The target is a DUF4936 domain-containing protein from Burkholderiales, and the sequence used here may be just one domain of it. The binder is a helical minibinder of 94 residues.

Target sequence: MARRLYVYYRVPQALLAATVAAVRQVQTALAAAHPGLQTELLRRPELRDGEVTLMETYAGPLSEAVFAAITQATSALPQPRHSEWFQPLE

Starting binder: SEEKLEKLQEKIEILIRFYGILMQKFIELQAQGSPAARILARIISRLYQLIRKLQRRYRRRRRRRNGNGEEEEEEEEEEEDDEQLAEILELLRQ

The two are predicted to dock like this:
């Protein structure tokens, strides 16, 4: 059953452009390397103390190997990273 | 002071450019399977934390107009910043 992984963290607005560019490149490479893996990059609409909350989303066959690949490919992205796992109710 | 706030802004802008350069290098090394990517990720993480700290400091100082002890606090903060940057640069030399 396909699962969904949501990863979020806060980024100073001044670093947003560089961080978004990096995440998009990483997610593009991951999607290309892992058929069926779907990715999105989202943000909260509001700022909190001059920071934006980014959320990386991953959906599809999230095997242990795919999760390890995601972890490795995103190792330079802002810390701490908060991860939450979900699955469809249907 | 306005001069100190402007210098803090300039430092932040330089570090932001550096962060962008290092992030692109990380992506290149990662694609190559280079073990240097892991080292660079640690450097980027430390640089990120420094920039984030400086941005919060900049916002705090910009909101304040008359702070009694601002100069003593600023001197201690500058010493900590210099130490953090020196650590980042040392990691890059490795």
């Amino acid at each position: 059953m396909a699962r969904r992984l949501y990863v979020y963290y806060r980024v100073p607005q001044a670093l947003l452009a560089a961080t978004v560019a990096a995440v998009r490149q990483v997610q593009t490479a991951l999607a290309a390397a892992h058929p069926g893996l779907q990715t999105e990059l989202l943000r909260r609409p509001e700022l909190r103390d001059g920071e934006v909350t980014l959320m990386e989303t991953y959906a599809g066959p999230l095997s242990e190997a795919v999760f390890a690949a995601i972890t490795q490919a995103t190792s330079a992205l802002p810390q701490p990273r908060h991860s939450e796992w979900f699955q469809p109710l249907e | 002071s306005e001069e100190k706030l402007e210098k803090l802004q300039e430092k932040i802008e330089i570090l932001i450019r550096f962060y962008g350069i290092l992030m692109q290098k990380f992506i290149e090394l990662q694609a190559q399977g280079s073990p240097a990517a892991r080292i660079l990720a640690r450097i980027i993480s430390r640089l990120y934390q420094l920039i984030r700290k400086l941005q919060r400091r900049y916002r705090r100082r910009r909101r304040r107009r008359n702070g009694n002890g601002e100069e003593e606090e600023e001197e201690e903060e500058e010493e900590e910043d210099d130490e953090q940057l020196a650590e980042i640069l040392e990691l890059l030399r490795q």

The target's site includes a helical stretch from Gln13 to Val26 and another from Gln72 to Thr74, which runs into a loop from Ser75 to Pro80. Strand residues Arg10 to Pro12 and Glu51, with loop residues Asp49 and Gly50, complete it. Every structure and binding effect described here is computed, and none is measured. Each trial makes substitutions in the parent, the best binder so far, and is compared with it.

What does methionine do in place of Ile16, a first-helix residue that rests against the target's Ala14 and Leu15?

Result: It is predicted to diminish binding greatly. Methionine reaches the same partners, but binder Tyr19 loses its hydrogen bond to target Thr19. The longer, more flexible side chain may disturb how this helix sits.

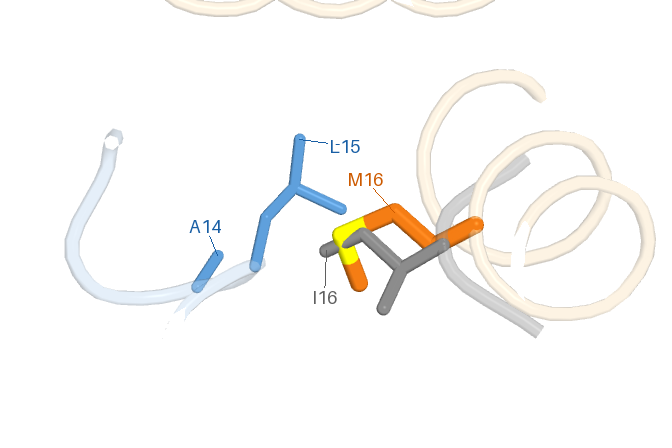
Methionine in place of Ile16 near target Ala14 and Leu15, with the old side chain gray, the new one orange and target residues blue. These views use one predicted model apiece and draw its polar contacts as dashes; the text goes by what most predictions agree on, which may be fewer bonds.

What about alanine in place of Ile44, which lies on the second helix against target Ala76?

Result: This is expected to hurt badly. Alanine only grazes Ala76. Binder Tyr19 loses target Ala18 and Thr19, while binder Ile27 trades target Ala22 for Val26. Isoleucine's nonpolar bulk probably both covers Ala76 and supports the neighboring helix.

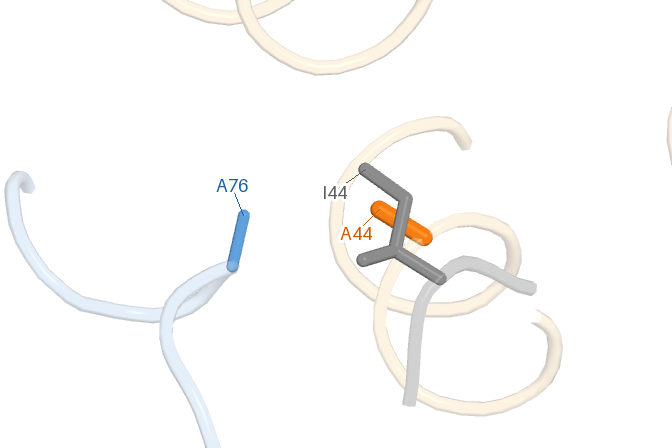
Alanine in place of Ile44, beside target Ala76.

How does the binder fare with glutamate in place of Gln49, which hydrogen-bonds to the backbone of target Gln79?

Result: Predicted binding diminishes. Glutamate makes no lasting contact, and the bond from binder Tyr19 to target Thr19 also goes. Glutamine's amide can donate a hydrogen bond and a carboxylate cannot, which may explain the local loss.

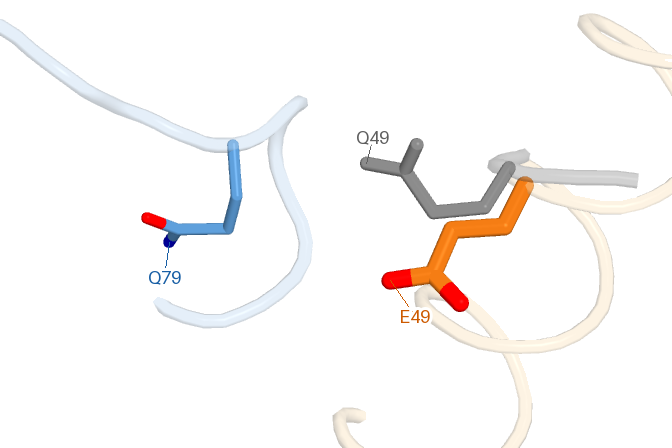
Glutamate in place of Gln49, near target Gln79.

What happens with phenylalanine in place of Tyr48, which lies against target Pro12, Leu15 and Pro78 and hydrogen-bonds to the backbone of Arg10?

Result: The substitution is predicted to boost binding, and this design becomes the parent. The hydrogen bond disappears with the hydroxyl, but the ring keeps its other partners and adds target Val11. This nonpolar patch seems better suited to a plain aromatic ring.

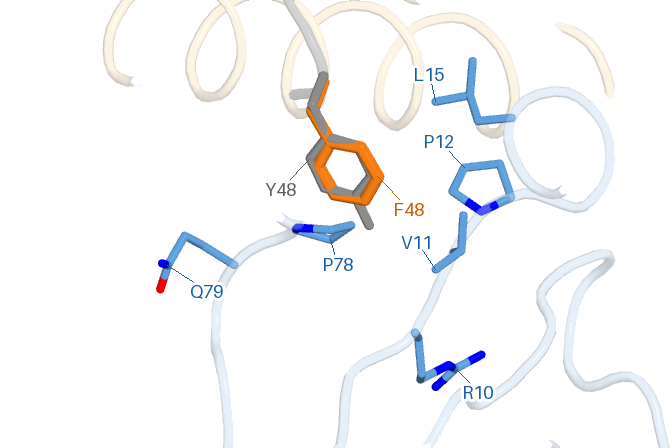
Phenylalanine in place of Tyr48, among target Arg10, Val11, Pro12, Leu15 and Pro78.

What follows from alanine in place of Met23, tyrosine in place of Ile27 and alanine in place of Gln49? The methionine touches target Ala22, Ala76 and Leu77, the isoleucine touches Ala22 and Gln25, and the glutamine bonds to the Gln79 backbone.

Result: Together they are expected to hurt greatly. Neither alanine holds the target, and the tyrosine keeps only Ala22. Binder Tyr19 and Gln24 lose their hydrogen bonds too. A thinner interface is the likely cause, though no single substitution can be blamed.

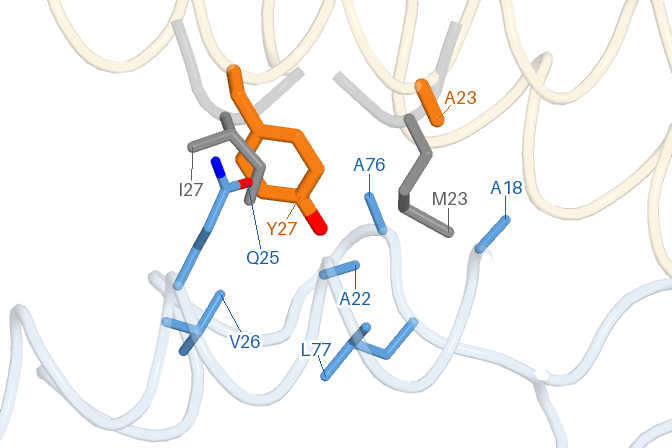
Tyrosine in place of Ile27 and alanine in place of Met23, near target Ala22, Gln25, Ala76 and Leu77.

What does serine do in place of Arg52, which touches target Pro12 and forms a salt bridge with Glu51, close to the target's own positive Arg10?

Result: Predicted binding is about the same, so the parent stays. Serine merely brushes Pro12, and binder Gln49 loses its backbone bond. Relief of the repulsion from Arg10 may offset the lost attraction.

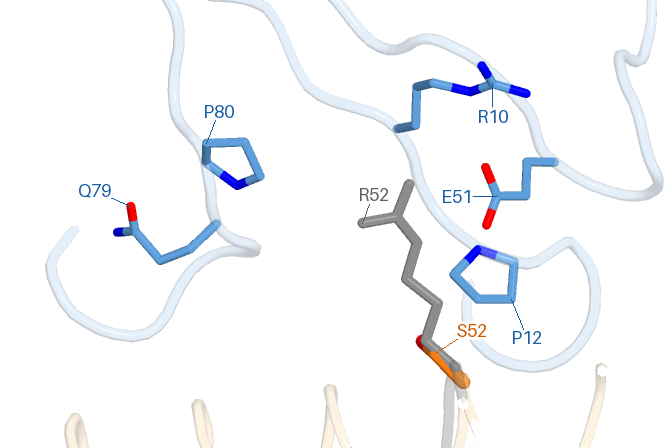
Serine in place of Arg52, near target Arg10, Pro12 and Glu51.

What about tryptophan in place of Phe26, a first-helix ring that sits against target Ala73 and Ala76?

Result: Little change is expected, and it is not adopted. The larger ring adds target Val26, and binder Gln30 gains a bond to the Ala73 backbone. However, binder Met23 loses target Ala76 and Leu77, and binder Gln24 loses its bond to Gln25. Gains and losses appear to cancel.

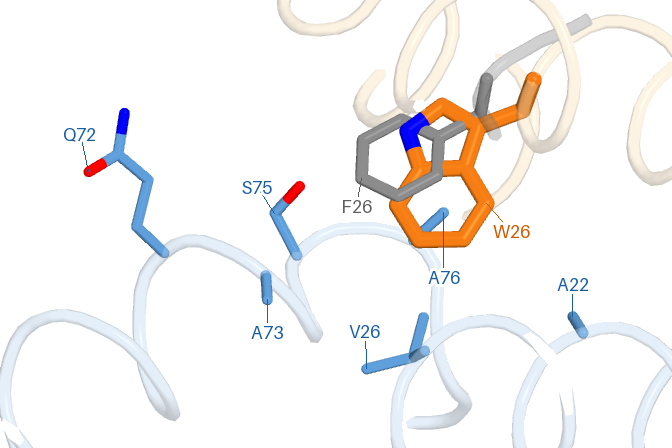
Tryptophan in place of Phe26, near target Val26, Ala73 and Ala76.

What happens with glutamine in place of Arg59, which hydrogen-bonds to the backbone of target Asp49?

Result: The effect on predicted binding is negligible, and the parent is kept. Glutamine finds no regular partner, suggesting that this bond at the edge of the site is worth little.

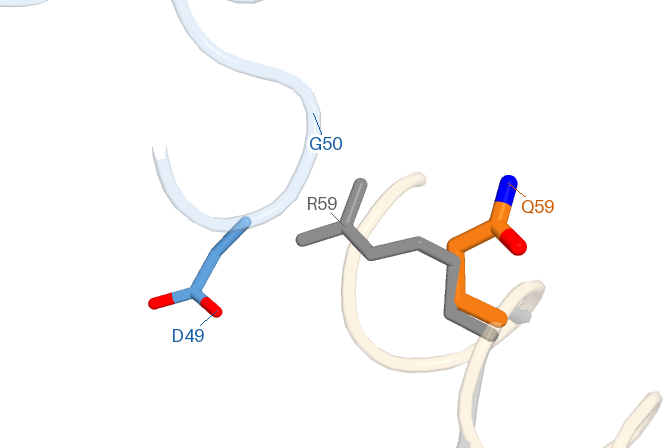
Glutamine in place of Arg59, near target Asp49 and Gly50.

How does alanine fare in place of Gly20, which only skims target Ala18?

Result: It is expected neither to help nor to hurt, and is not carried forward. Alanine generally suits helices better than glycine, but its methyl group makes no firmer contact here.

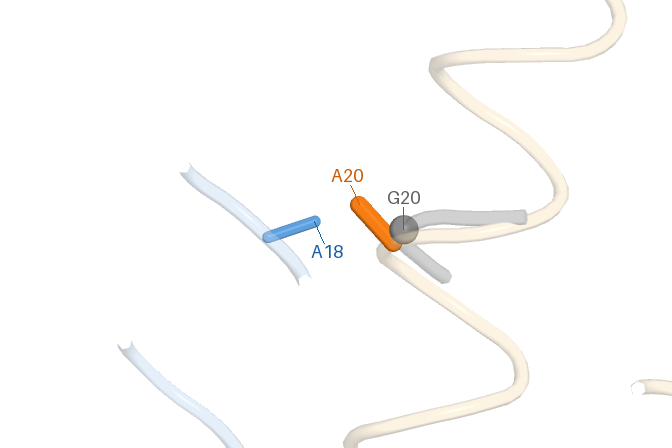
Alanine in place of Gly20, beside target Ala18.

What does lysine do in place of Arg38, a second-helix residue with no lasting hold on the target?

Result: Predicted binding stays level, and the parent stands. Lysine keeps the charge and likewise stays clear of the target. Binder Arg59 loses its backbone bond, again at no evident cost.

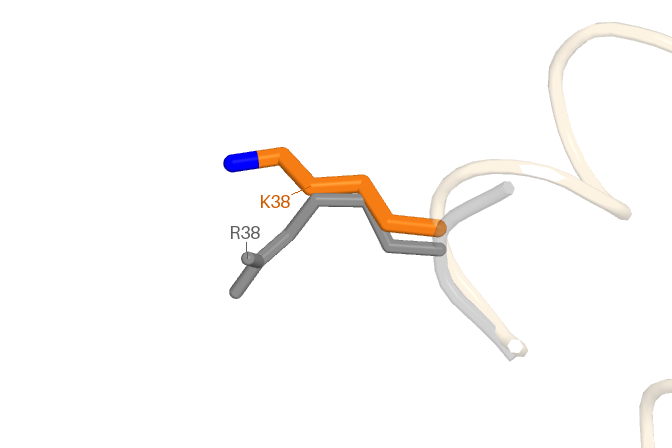
Lysine in place of Arg38, with no target residue close enough to draw.

What comes of lysine in place of Phe26, glutamate in place of Gln55 and valine in place of Arg59? The ring covers target Ala73 and Ala76, the glutamine grazes Pro12 and Ala14, and the arginine bonds to the Asp49 backbone.

Result: The set is predicted to diminish binding. Lysine touches Ala76 and hydrogen-bonds to target Ser75 and the backbone of Gln72 and Ala73. Glutamate still only grazes the target, and valine loses contact. Binder Tyr19 and Gln30 lose hydrogen bonds, and Phe48 loses target Val11. Lysine's polar contacts may be a poor exchange for an aromatic ring, but this trial cannot isolate that.

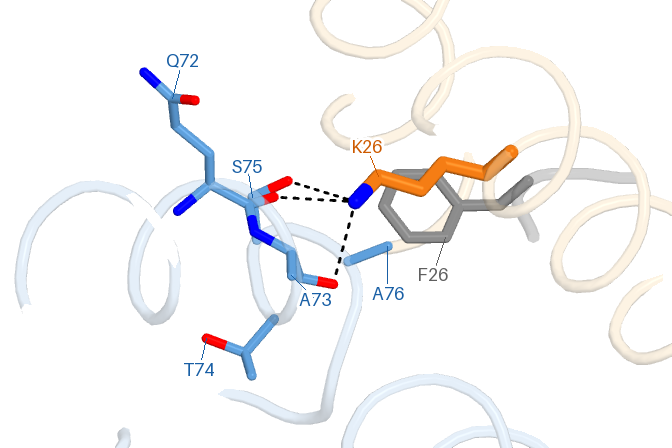
Lysine in place of Phe26, near target Gln72, Ala73, Ser75 and Ala76.

What about isoleucine in place of Met23, aspartate in place of Ile44 and serine in place of Gln49? In the parent, the methionine meets target Ala22, Ala76 and Leu77, Ile44 shares Ala76, and the glutamine bonds to the Gln79 backbone.

Result: These are expected to hurt, and the binder docks differently. The new isoleucine meets target Val26 and Ala73, aspartate just brushes Gln72 and Ser75, and serine holds nothing. Burying a charge against Ala76 would be costly, which may contribute to the move.

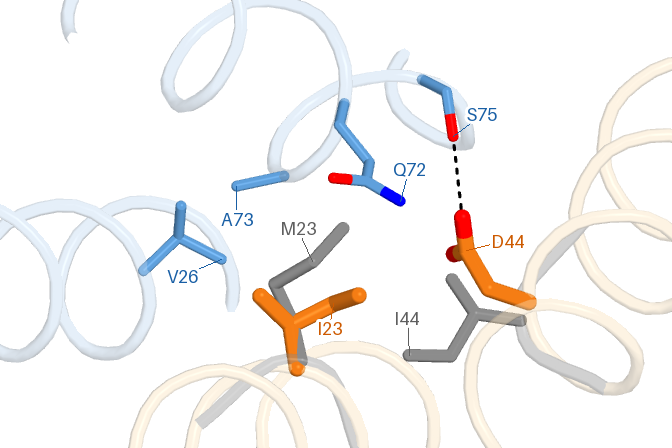
Isoleucine in place of Met23 and aspartate in place of Ile44, with the old binder laid onto the new pose near target Val26, Gln72, Ala73 and Ser75.

What happens with leucine in place of Ile16, tryptophan in place of Phe26 and serine in place of Gln30? The isoleucine touches target Ala14 and Leu15, the ring touches Ala73 and Ala76, and the glutamine lies against Gln72 and Ala73, bonding to the Gln72 backbone.

Result: Binding is predicted to diminish. Leucine keeps the old partners and tryptophan adds target Val26 and Thr74, but serine falls short of the target. Binder Tyr19 loses its hydrogen bond, and Met23 loses target Ala76 and Leu77. Since tryptophan alone is neutral, the leucine or serine is the likelier cause.

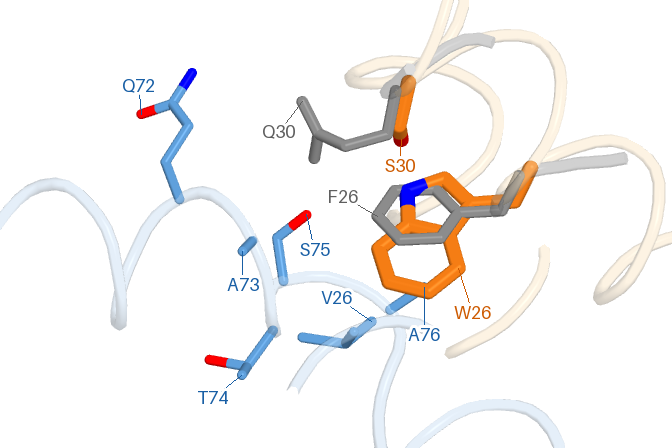
Tryptophan in place of Phe26 and serine in place of Gln30, near target Val26, Gln72, Ala73, Thr74 and Ala76.

What does leucine do in place of Arg56, which forms a salt bridge with target Glu51?

Result: No appreciable change is expected, so the parent remains. Leucine makes no lasting contact. The bridge may be dispensable because binder Arg52 also pairs with Glu51.

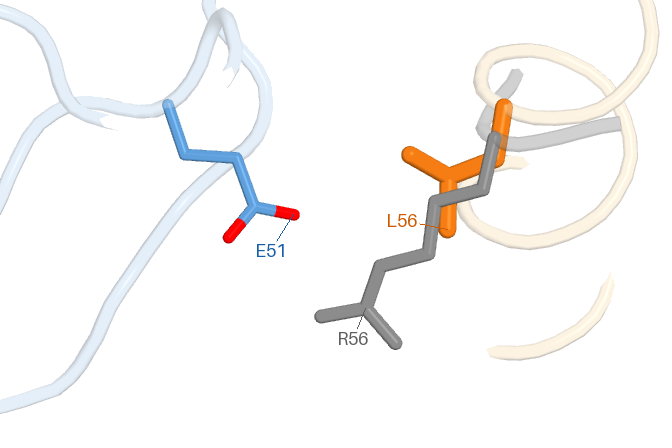
Leucine in place of Arg56, near target Glu51.

What follows from alanine in place of Ile16, tryptophan in place of Phe26 and aspartate in place of Glu78? The isoleucine meets target Ala14 and Leu15, the ring meets Ala73 and Ala76, and the third-helix glutamate has no regular target partner.

Result: The combination is expected to help, and all three substitutions enter the parent. Alanine keeps only Ala14, and aspartate stays off the interface. Tryptophan spreads across target Val26 and Ala73 through Ala76, while binder Met23 gives up Ala76 and Leu77. Binder Gln55 now rests on target Pro12 and bonds to the Gly50 backbone, and Arg59 leans on Asp49. Tryptophan alone is neutral, so a smaller residue at binder position 16 may let the helices settle, though the credit cannot be assigned.

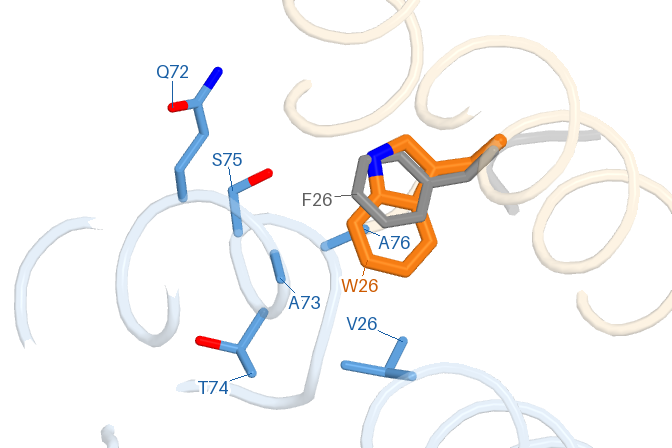
Tryptophan in place of Phe26, beside target Val26, Ala73, Thr74, Ser75 and Ala76.

How does the binder fare with isoleucine in place of Ala16, arginine in place of Tyr19 and methionine in place of Gln55? The alanine touches target Ala14, the tyrosine lies on Leu15 and Ala18 and bonds to Thr19, and the glutamine touches Pro12 and bonds to the Gly50 backbone.

Result: This is expected to hurt, and the binder shifts. Isoleucine now meets target Ala18, arginine meets Leu77, and methionine meets Pro12 and Leu15. The old side chains' hydrogen bonds are gone, and binder Met23, Trp26 and Phe48 all lose some contact. Losing the tyrosine may unseat the first helix, though the other substitutions could contribute.

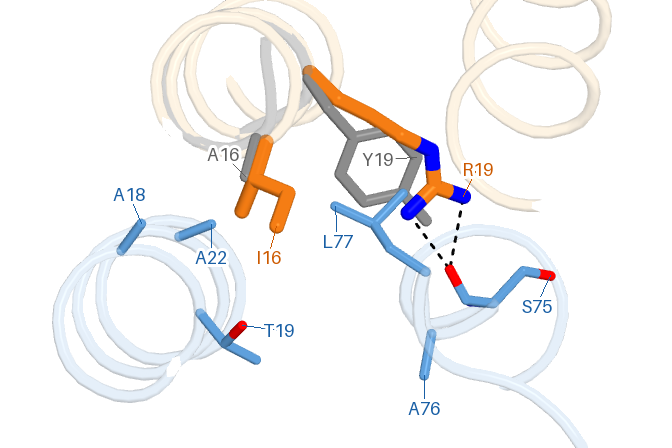
Arginine in place of Tyr19 and isoleucine in place of Ala16, with the old binder laid onto the new pose near target Ala18, Thr19 and Leu77.

What about asparagine in place of Gln55, with its contact to target Pro12 and its bond to the Gly50 backbone?

Result: Predicted binding is essentially unchanged, and the parent is retained. The shorter amide only skims target Pro12, Asp49 and Gly50, so glutamine's closer contacts probably add little by themselves.

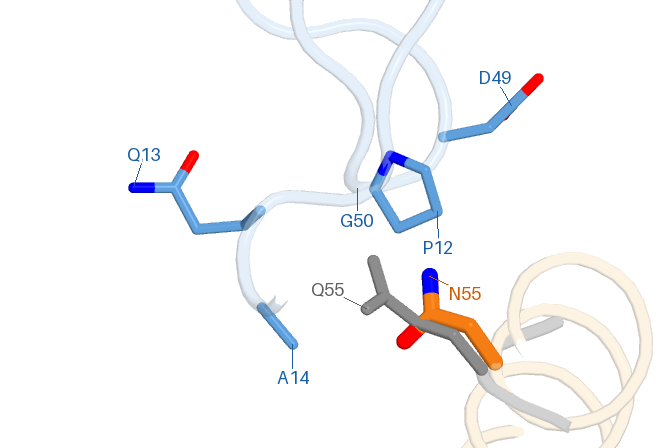
Asparagine in place of Gln55, near target Pro12, Asp49 and Gly50.

The best design overall carries alanine in place of Ile16, tryptophan in place of Phe26, phenylalanine in place of Tyr48 and aspartate in place of Glu78. It is predicted to bind far better than the starting design, and its modelled interface is confident.

Final binder: SEEKLEKLQEKIEILARFYGILMQKWIELQAQGSPAARILARIISRLFQLIRKLQRRYRRRRRRRNGNGEEEEEEEEDEEDDEQLAEILELLRQ

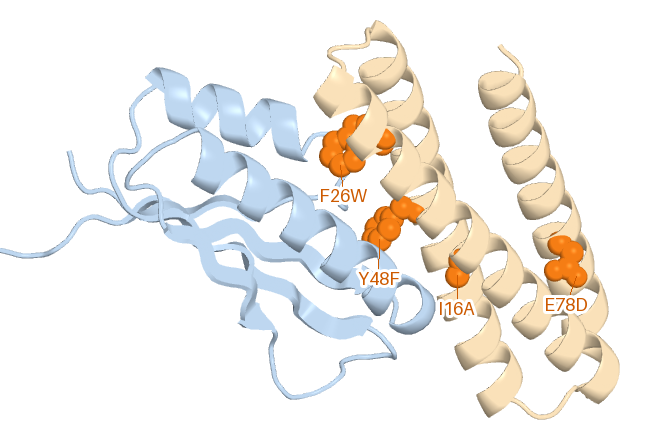
The whole final complex, with the target pale blue, the binder pale orange and the side chains that differ from the start as orange spheres.

What does this target want from a binder? The predictions favor two helices that cover its nonpolar patches. On the second helix, they favor phenylalanine at 48 against target Val11, Pro12, Leu15 and Pro78, and a bulky nonpolar residue such as isoleucine at 44 against Ala76. Glutamine at 49 offers a bond to the target's Gln79 backbone.

On the first helix, the favored design has an aromatic ring at 26 over target Ala73 and Ala76, with Met23 and Ile27 against target Ala22. Binder Gln24 and Gln30 add hydrogen bonds, and alanine at 16 is favored in combination with Trp26 and Asp78. Binder Tyr19 looks worth protecting, since loss of its bond to target Thr19 repeatedly accompanies weaker predicted binding.

Binder positions 20, 38, 52, 55, 56 and 59 each tolerate the single substitution tried, so the salt bridges and hydrogen bonds at the rim seem individually dispensable. The predictions argue against methionine at 16, alanine at 44 and glutamate at 49. Less directly, they also disfavor charged residues at 19, 26 and 44, and short side chains at 23 and 30.